Researcher: The target is a BON domain-containing protein from Gammaproteobacteria, possibly a single domain of it: MSTQQSTREAITDGVITAKVRAALGEDSITASYDIRVETLAGIVELSGFVGTDIVRIEALHVTEHVHGVLRVQDLLDVRSCD

The starting binder is an antibody Fv, its heavy (HC) and light (LC) chains each numbered sequentially: VH: QVQLQESGPGLVKPSETLSLTCTVSGGSISNSYYEWGWIRQPPGKGLEWIGSIYHNGRAYYNPSLKSRVTISVDTSKNQFSLKMNSMTAADTAVYYCARDYSQITRGSGLVYLQYFDYWGQGTLVTVSS VL: QSALTQPPSVSGAPGQRVAISCTGSSANTGAGIRVHWYQQLPRTAPKLLIYGGSNRPSGVPDRFSGSQSGTSASLVITGLQPEDEADYFCQSYDSSTAATVFGTGTKVTVL

Predicted complex (target, then binder):
Amino acid sequence: MSTQQSTREAITDGVITAKVRAALGEDSITASYDIRVETLAGIVELSGFVGTDIVRIEALHVTEHVHGVLRVQDLLDVRSCD
Amino acid sequence: QVQLQESGPGLVKPSETLSLTCTVSGGSISNSYYEWGWIRQPPGKGLEWIGSIYHNGRAYYNPSLKSRVTISVDTSKNQFSLKMNSMTAADTAVYYCARDYSQITRGSGLVYLQYFDYWGQGTLVTVSS
Amino acid sequence: QSALTQPPSVSGAPGQRVAISCTGSSANTGAGIRVHWYQQLPRTAPKLLIYGGSNRPSGVPDRFSGSQSGTSASLVITGLQPEDEADYFCQSYDSSTAATVFGTGTKVTVL
């Protein structure tokens, strides 16, 4: 059984989700939005509502720069707060 | 119904660049659930994914081809395109564009669905001097 | 990068059952990654036949079925018909390379 090798080779999807959530929460542009994050096999899906395209673009940028993220799927819905 | 149509030259000289365009009709290229893919098939052989692009311009490539491939999207024309540099005889193939459904979904747990539900008719590209 | 492995050919008489295996790895057929199948009739583009391991798109006869377990997937054709003579490809996402991969392909011959 090669537990050490398996642990060394993989960042789990749970770790990626936590890192993405933390990065979005630390970013001044995205921090105030409830952006939902799901990860499977290094693919990160962002969903929820954001106020502007600026927030959407920043959320995608922040997420794609997190270690372990292989792809980002943009399911954010831009709603102006009218 | 969504339709895809490849266009571009059928003959390319060795070392030159292939340039193909896929025109999408009957639906918007800007749909959040879809990416837009290029797949090729050498005559009598199997299918090889080249790459896919999301409507915001983010592209993903087959690592074996990434160094010489660029995929781009023009949402105003409802088109996406393939450029492949340094063509050789080994690149002779039918080139398909396809709509790439790509989503994480929830059944009894998280699953990833990534498949090609609509394909263009394909265009044969021959690399010959 | 290793592809999904399929037998090169299978054959059957009309009315018989044939099965096509698609063998992968934990990176491309496990951990929530689903396998899909395409039928390619001669001189035509591939057509989606099975998605999500076992789902049939509208218009695909119920004699086609798919299943997926462990690091393998299977396509079964029951009641084999002459028009089923085609090439069949499995396909999935490979998380180790972040790439879409197709199987090696299986030619089905109707005897």

Where is the site?

Modeller: It centres on the target's strand residues Glu38 to Leu40, Ile43, Glu45 and Arg71 to Asp74, bordered by Ala41, Leu70 and Leu75 in loops and a helix bearing Leu60 and Glu64. Residues without HC or LC are the target's. None of these binders has been made or tested; structures and outcomes alike are computed.

Researcher: Would HC R106K + HC Y112D, both in CDR-H3, alter binding relative to the start?

Modeller: Yes, predicted binding is weaker. HC Arg106 originally forms a salt bridge with Glu38, while HC Tyr112 rests on Leu40 and Ile43. The variant has no reliable pose, but a carboxylate plausibly suits that hydrophobic patch poorly. The start remains the incumbent, the design each variant builds on until it is bettered.

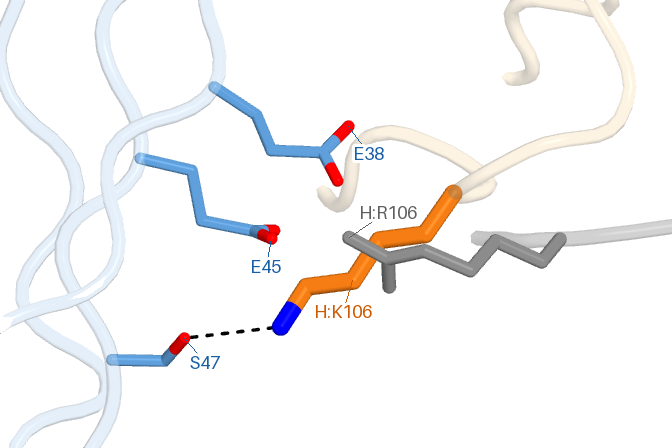
HC R106K near Glu38, Glu45 and Ser47, with the old side chain gray, the new orange and target residues blue. These views use one predicted model apiece and draw its polar contacts as dashes; only those that persist from model to model count as bonds in the text.

Researcher: Consider HC L110I + LC Y93S. Does it raise, lower or preserve binding?

Modeller: It sharply lowers predicted binding. HC Leu110 in CDR-H3 only grazes Glu38 to Leu40, whereas LC Tyr93 in CDR-L3 lies against Ile43 and Arg71. The new contacts are uncertain; losing the ring seems the likelier cause, though neither change is isolated.

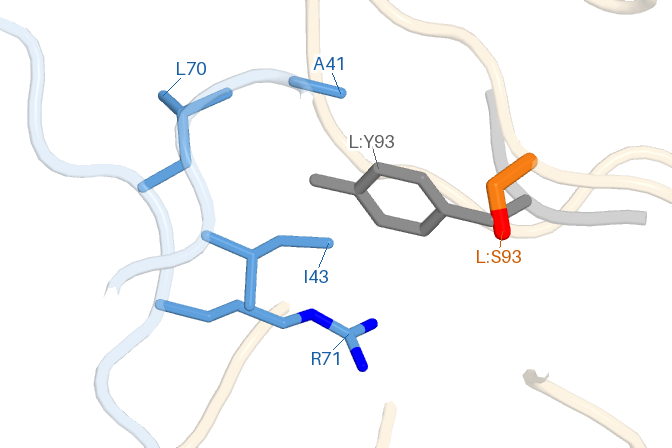
LC Y93S near target Ile43 and Arg71.

Researcher: Rate HC Y54N + HC Y60Q, in CDR-H2, as positive, negative or null for affinity.

Modeller: Strongly negative, by prediction. HC Tyr54 leans on Asp74 and hydrogen-bonds to its backbone; HC Tyr60 lies along Arg71 and bonds to the Val72 backbone. Smaller amides may not reproduce that reach and packing, and the variant cannot be placed confidently.

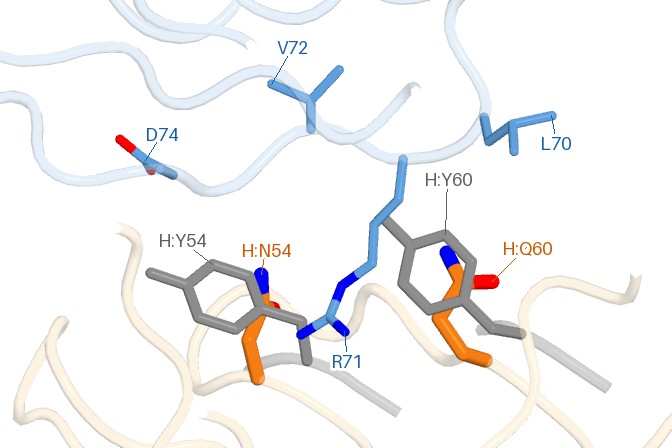
HC Y54N + HC Y60Q near target Arg71, Val72 and Asp74.

Researcher: Would HC Y54S alone bind any differently from the incumbent?

Modeller: Essentially no differently, as modelled. Serine gives up the Asp74 contacts, and HC Glu35 loses its salt bridge to Arg71. HC Asn56 gains a hydrogen bond to Asp74, which may compensate.

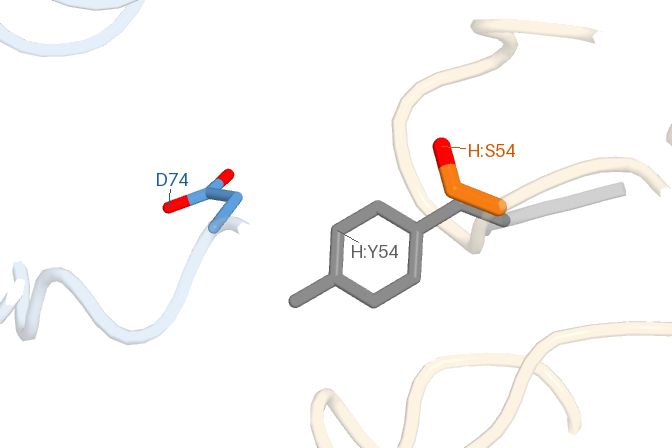
HC Y54S beside target Asp74.

Researcher: Consider HC S102M + HC R106K, in CDR-H3. What happens to binding?

Modeller: Predicted binding is preserved. HC Met102 loses serine's side-chain hydrogen bond to Gln73 but keeps the backbone one, which needs no hydroxyl. HC Lys106 merely brushes Glu38, so the old salt bridge appears dispensable. That points to HC Y112D as the trouble in the first variant.

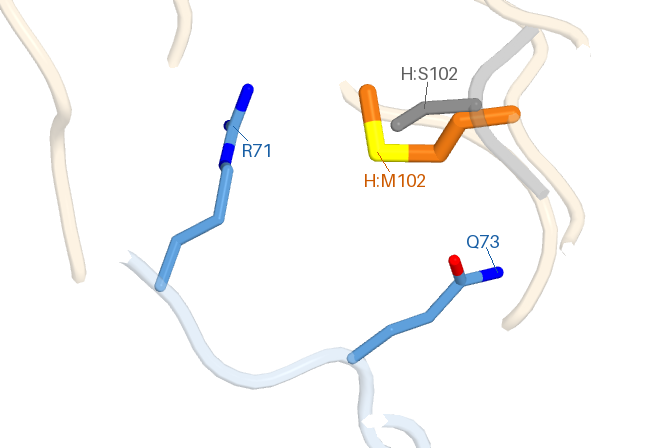
HC S102M near target Arg71 and Gln73.

Researcher: How does HC Y54K rate for affinity?

Modeller: Null, the predictions suggest. Lysine trades the Asp74 contacts for a hydrogen bond to the Val72 backbone, apparently an even exchange along the same strand.

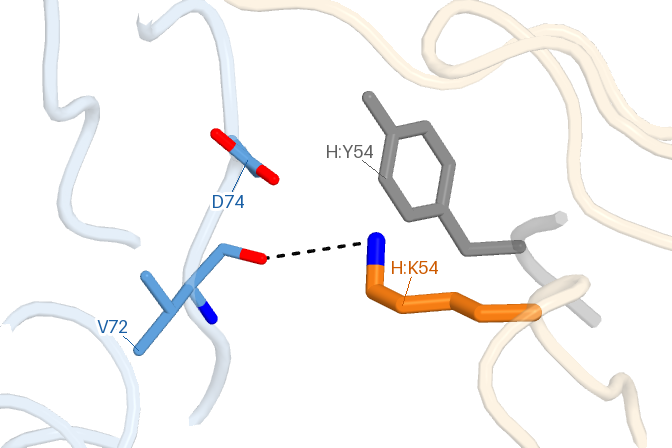
HC Y54K near target Val72 and Asp74.

Researcher: Would HC Y60V make a difference?

Modeller: Yes, it is expected to bind more weakly. No dependable pose emerges, but valine lacks both the ring that covers Arg71 and a hydroxyl to offer the Val72 backbone. This tyrosine appears to matter in its own right.

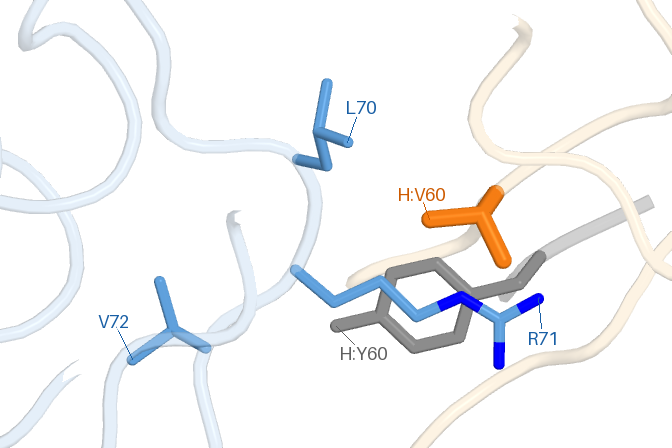
HC Y60V near target Leu70, Arg71 and Val72.

Researcher: Take HC Y54S + HC L110R. Does binding rise, fall or hold?

Modeller: It holds in the model, so the start stays the incumbent. HC Ser54 again lets go of Asp74, while HC Arg110 turns a glancing contact into a salt bridge with Glu38. HC Arg106 loses its own bridge there, HC Tyr112 leaves Leu40, and HC Arg58 meets Leu60. The gains and losses seem to cancel.

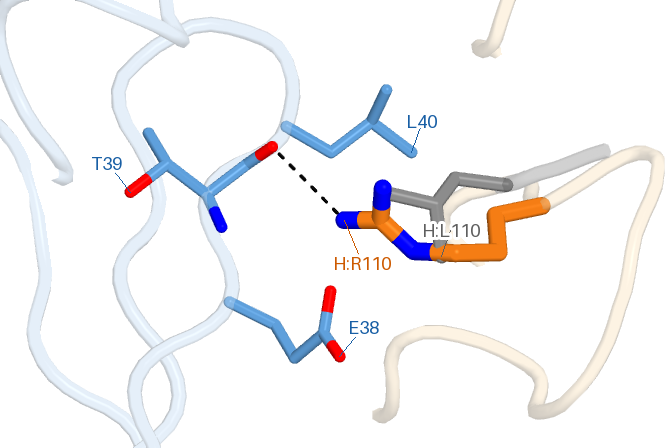
HC L110R near target Glu38, Thr39 and Leu40.

Researcher: Rate HC Y54W: positive, negative or null?

Modeller: Positive for predicted affinity, making it the incumbent. Tryptophan leaves Asp74 and settles against Gln73, and HC Arg58 adds packing against Glu64. Since serine and lysine are neutral here, the broad indole surface probably offers something that they and tyrosine cannot.

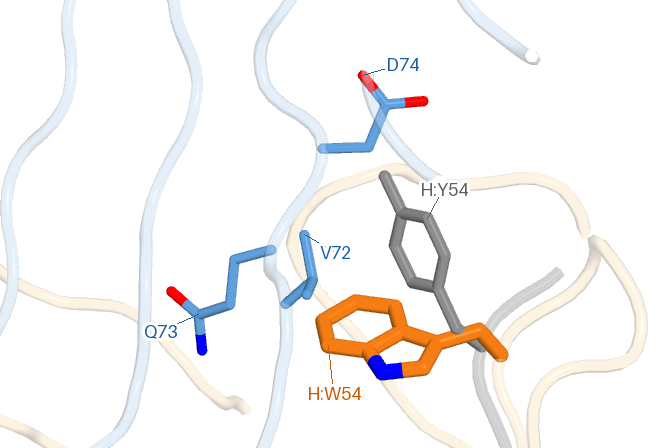
HC Y54W near target Val72, Gln73 and Asp74.

Researcher: Would HC R58K + HC Y60L, in CDR-H2, bind differently from that incumbent?

Modeller: Yes, far more weakly, by prediction. HC Arg58 lies against Glu64 and forms a salt bridge with it, while HC Tyr60 holds Arg71 and Val72. The new arrangement is unresolved. Leucine probably shares valine's shortcomings, and lysine may replace the guanidinium poorly, but their shares cannot be separated.

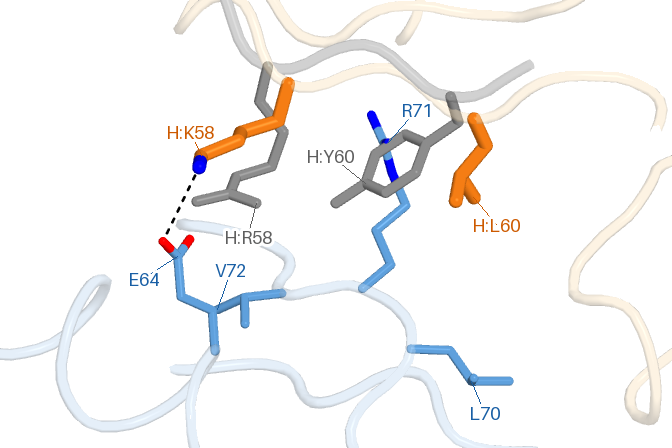
HC R58K + HC Y60L near target Glu64, Arg71 and Val72.

Researcher: Consider HC S32E + HC R106Q. Is binding raised, lowered or preserved?

Modeller: Lowered, as computed. In the incumbent, HC Ser32 in CDR-H1 skims Asp74 and Leu75, and HC Arg106 now only skims Glu38. Without a trustworthy pose, one inference is that adding negative charge and removing positive charge suits these acidic neighbours badly.

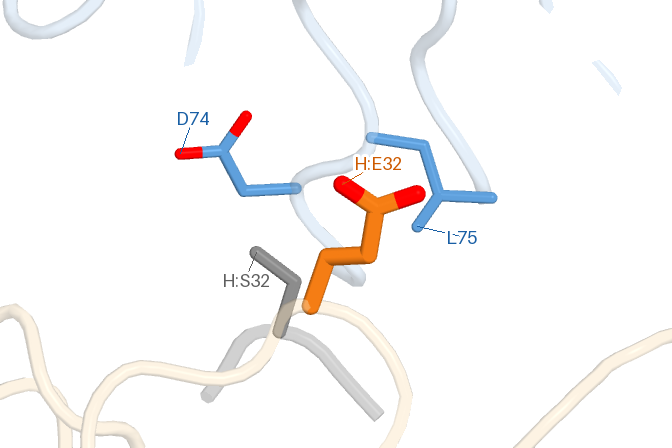
HC S32E near target Asp74 and Leu75.

Researcher: How would you rate HC Q103R + LC A31G?

Modeller: Positive for predicted affinity, and both changes carry forward. In CDR-H3, HC Gln103 hardly reaches the target, whereas arginine forms a salt bridge with Glu45 and lies against Leu75. HC Ile104 gains packing on Thr39 and a backbone hydrogen bond to Glu45, though HC Arg58 loses its Glu64 packing. In CDR-L1, LC Gly31 grazes Leu40, where alanine has no lasting contact. The new charge pair is a plausible explanation, but neither change is tried alone.

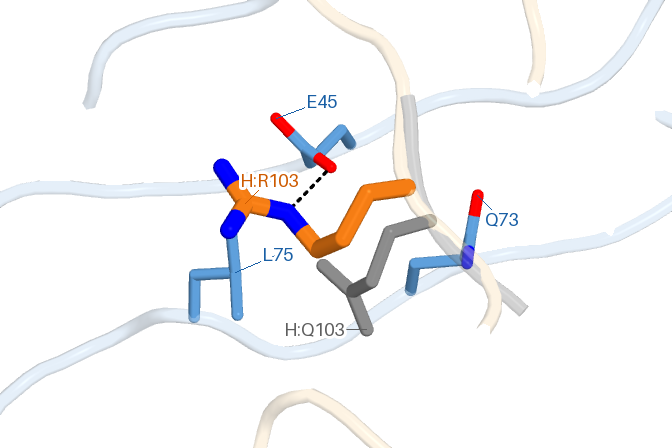
HC Q103R near target Glu45, Gln73 and Leu75.

Researcher: Would LC A98K, in CDR-L3, alter binding?

Modeller: Yes, modelled binding is much weaker. LC Ala98 nestles against Leu70 while its backbone hydrogen-bonds to Arg71. Lysine's placement is uncertain, but it may crowd that spot or repel Arg71.

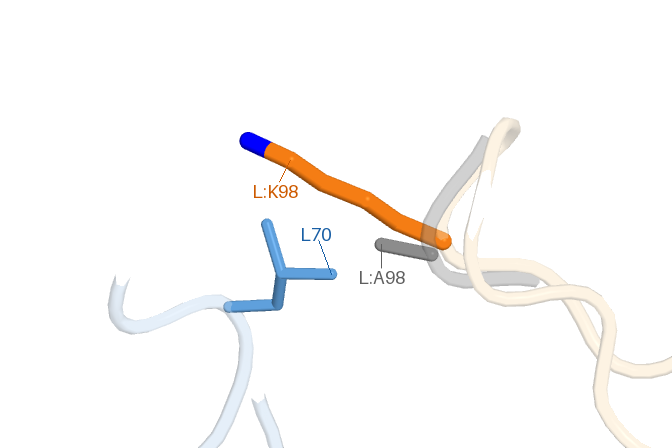
LC A98K beside target Leu70.

Researcher: Consider HC S52D + HC L110K. What does it do to binding?

Modeller: It preserves predicted binding, and the incumbent stays. HC Ser52 in CDR-H2 has no consistent contact, while aspartate pairs with Arg71. HC Lys110 goes beyond leucine's light touch, bridging to Glu38, bonding to the Thr39 backbone and resting on Leu40. However, LC Ala98 loses its bond to Arg71. That loss, or the cost of stripping water from charges, may offset the additions.

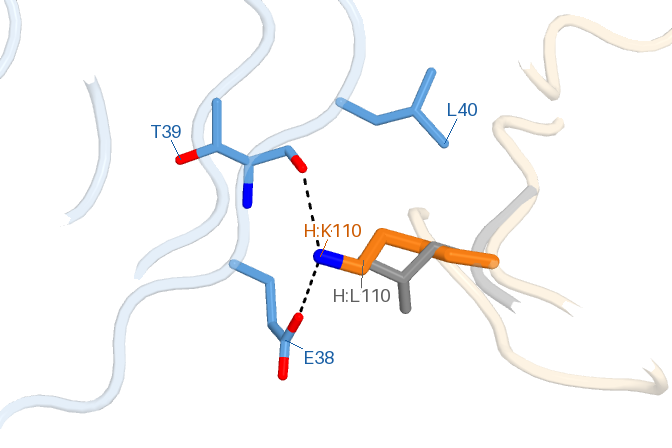
HC L110K near target Glu38, Thr39 and Leu40.

Researcher: Rate HC F116I, in CDR-H3, for affinity.

Modeller: Positive, the model indicates, and it becomes the incumbent. Neither phenylalanine nor the smaller, branched isoleucine steadily touches the target, so contacts do not explain the gain.

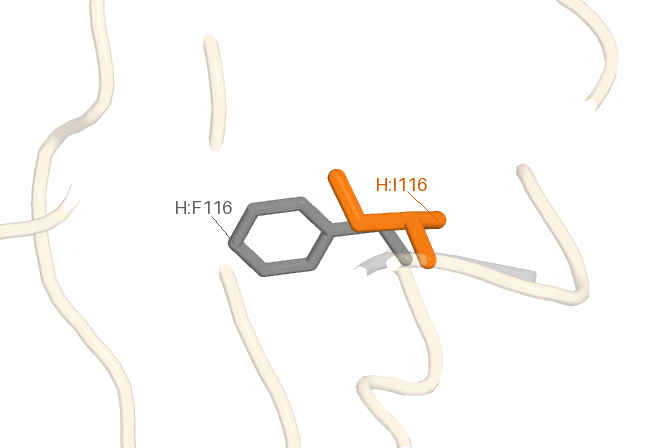
HC F116I, with no target residue close enough to draw.

Researcher: Would HC D100E + HC Q114N, also in CDR-H3, bind any differently?

Modeller: Yes, more strongly in the predictions, and both are kept. The acid lengthens and the amide shortens, but neither position engages the target consistently before or after, and LC Ala98 loses its backbone bond to Arg71. Contacts again offer no explanation; an effect on loop shape is only a guess.

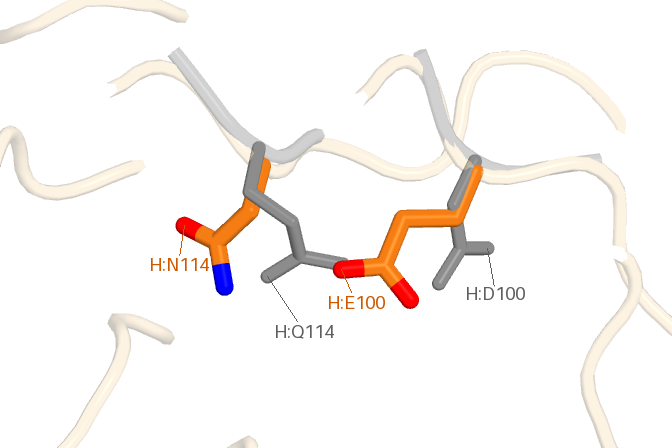
HC D100E + HC Q114N, with no target residue near enough to show.

Researcher: Which design is best overall?

Modeller: The one carrying HC Y54W + HC D100E + HC Q103R + HC Q114N + HC F116I + LC A31G, predicted to bind far better than the start, with a confidently modelled interface: VH: QVQLQESGPGLVKPSETLSLTCTVSGGSISNSYYEWGWIRQPPGKGLEWIGSIWHNGRAYYNPSLKSRVTISVDTSKNQFSLKMNSMTAADTAVYYCAREYSRITRGSGLVYLNYIDYWGQGTLVTVSS VL: QSALTQPPSVSGAPGQRVAISCTGSSANTGGGIRVHWYQQLPRTAPKLLIYGGSNRPSGVPDRFSGSQSGTSASLVITGLQPEDEADYFCQSYDSSTAATVFGTGTKVTVL

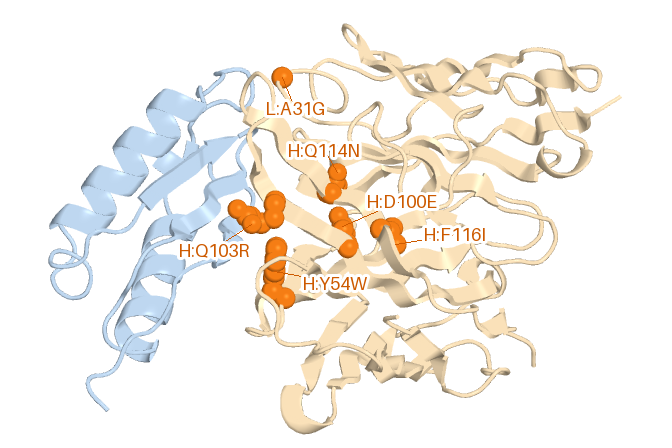
The final complex, with the target pale blue, the binder pale orange and side chains differing from the start as orange spheres.

Researcher: What does this target want from a binder?

Modeller: The predictions favor aromatics along the Arg71 to Gln73 strand: tryptophan at HC 54, tyrosine at HC 60 and probably tyrosine at LC 93. They favor nonpolar cover for the hydrophobic residues, with HC Ile104 on Leu40 and Ile43, HC Tyr112 on Ile43, HC Tyr33 on Leu75, LC Ile33 on Ala41 and the small LC Ala98 on Leu70. Complementary charges complete the interface: HC Arg103 with Glu45, HC Arg58 with Glu64 and HC Glu35 with Arg71. HC 102 supplies a backbone bond to Gln73, and the changes at HC 100, 114 and 116 are worth retaining despite lacking steady contacts.

They argue against lysine at LC 98 and replacing the ring at HC 60. Less certainly, since the evidence comes from paired changes, they disfavor serine at LC 93 and acids at HC 32 or HC 112. New salt bridges from HC 110 to Glu38 bring no net predicted gain in the combinations tried.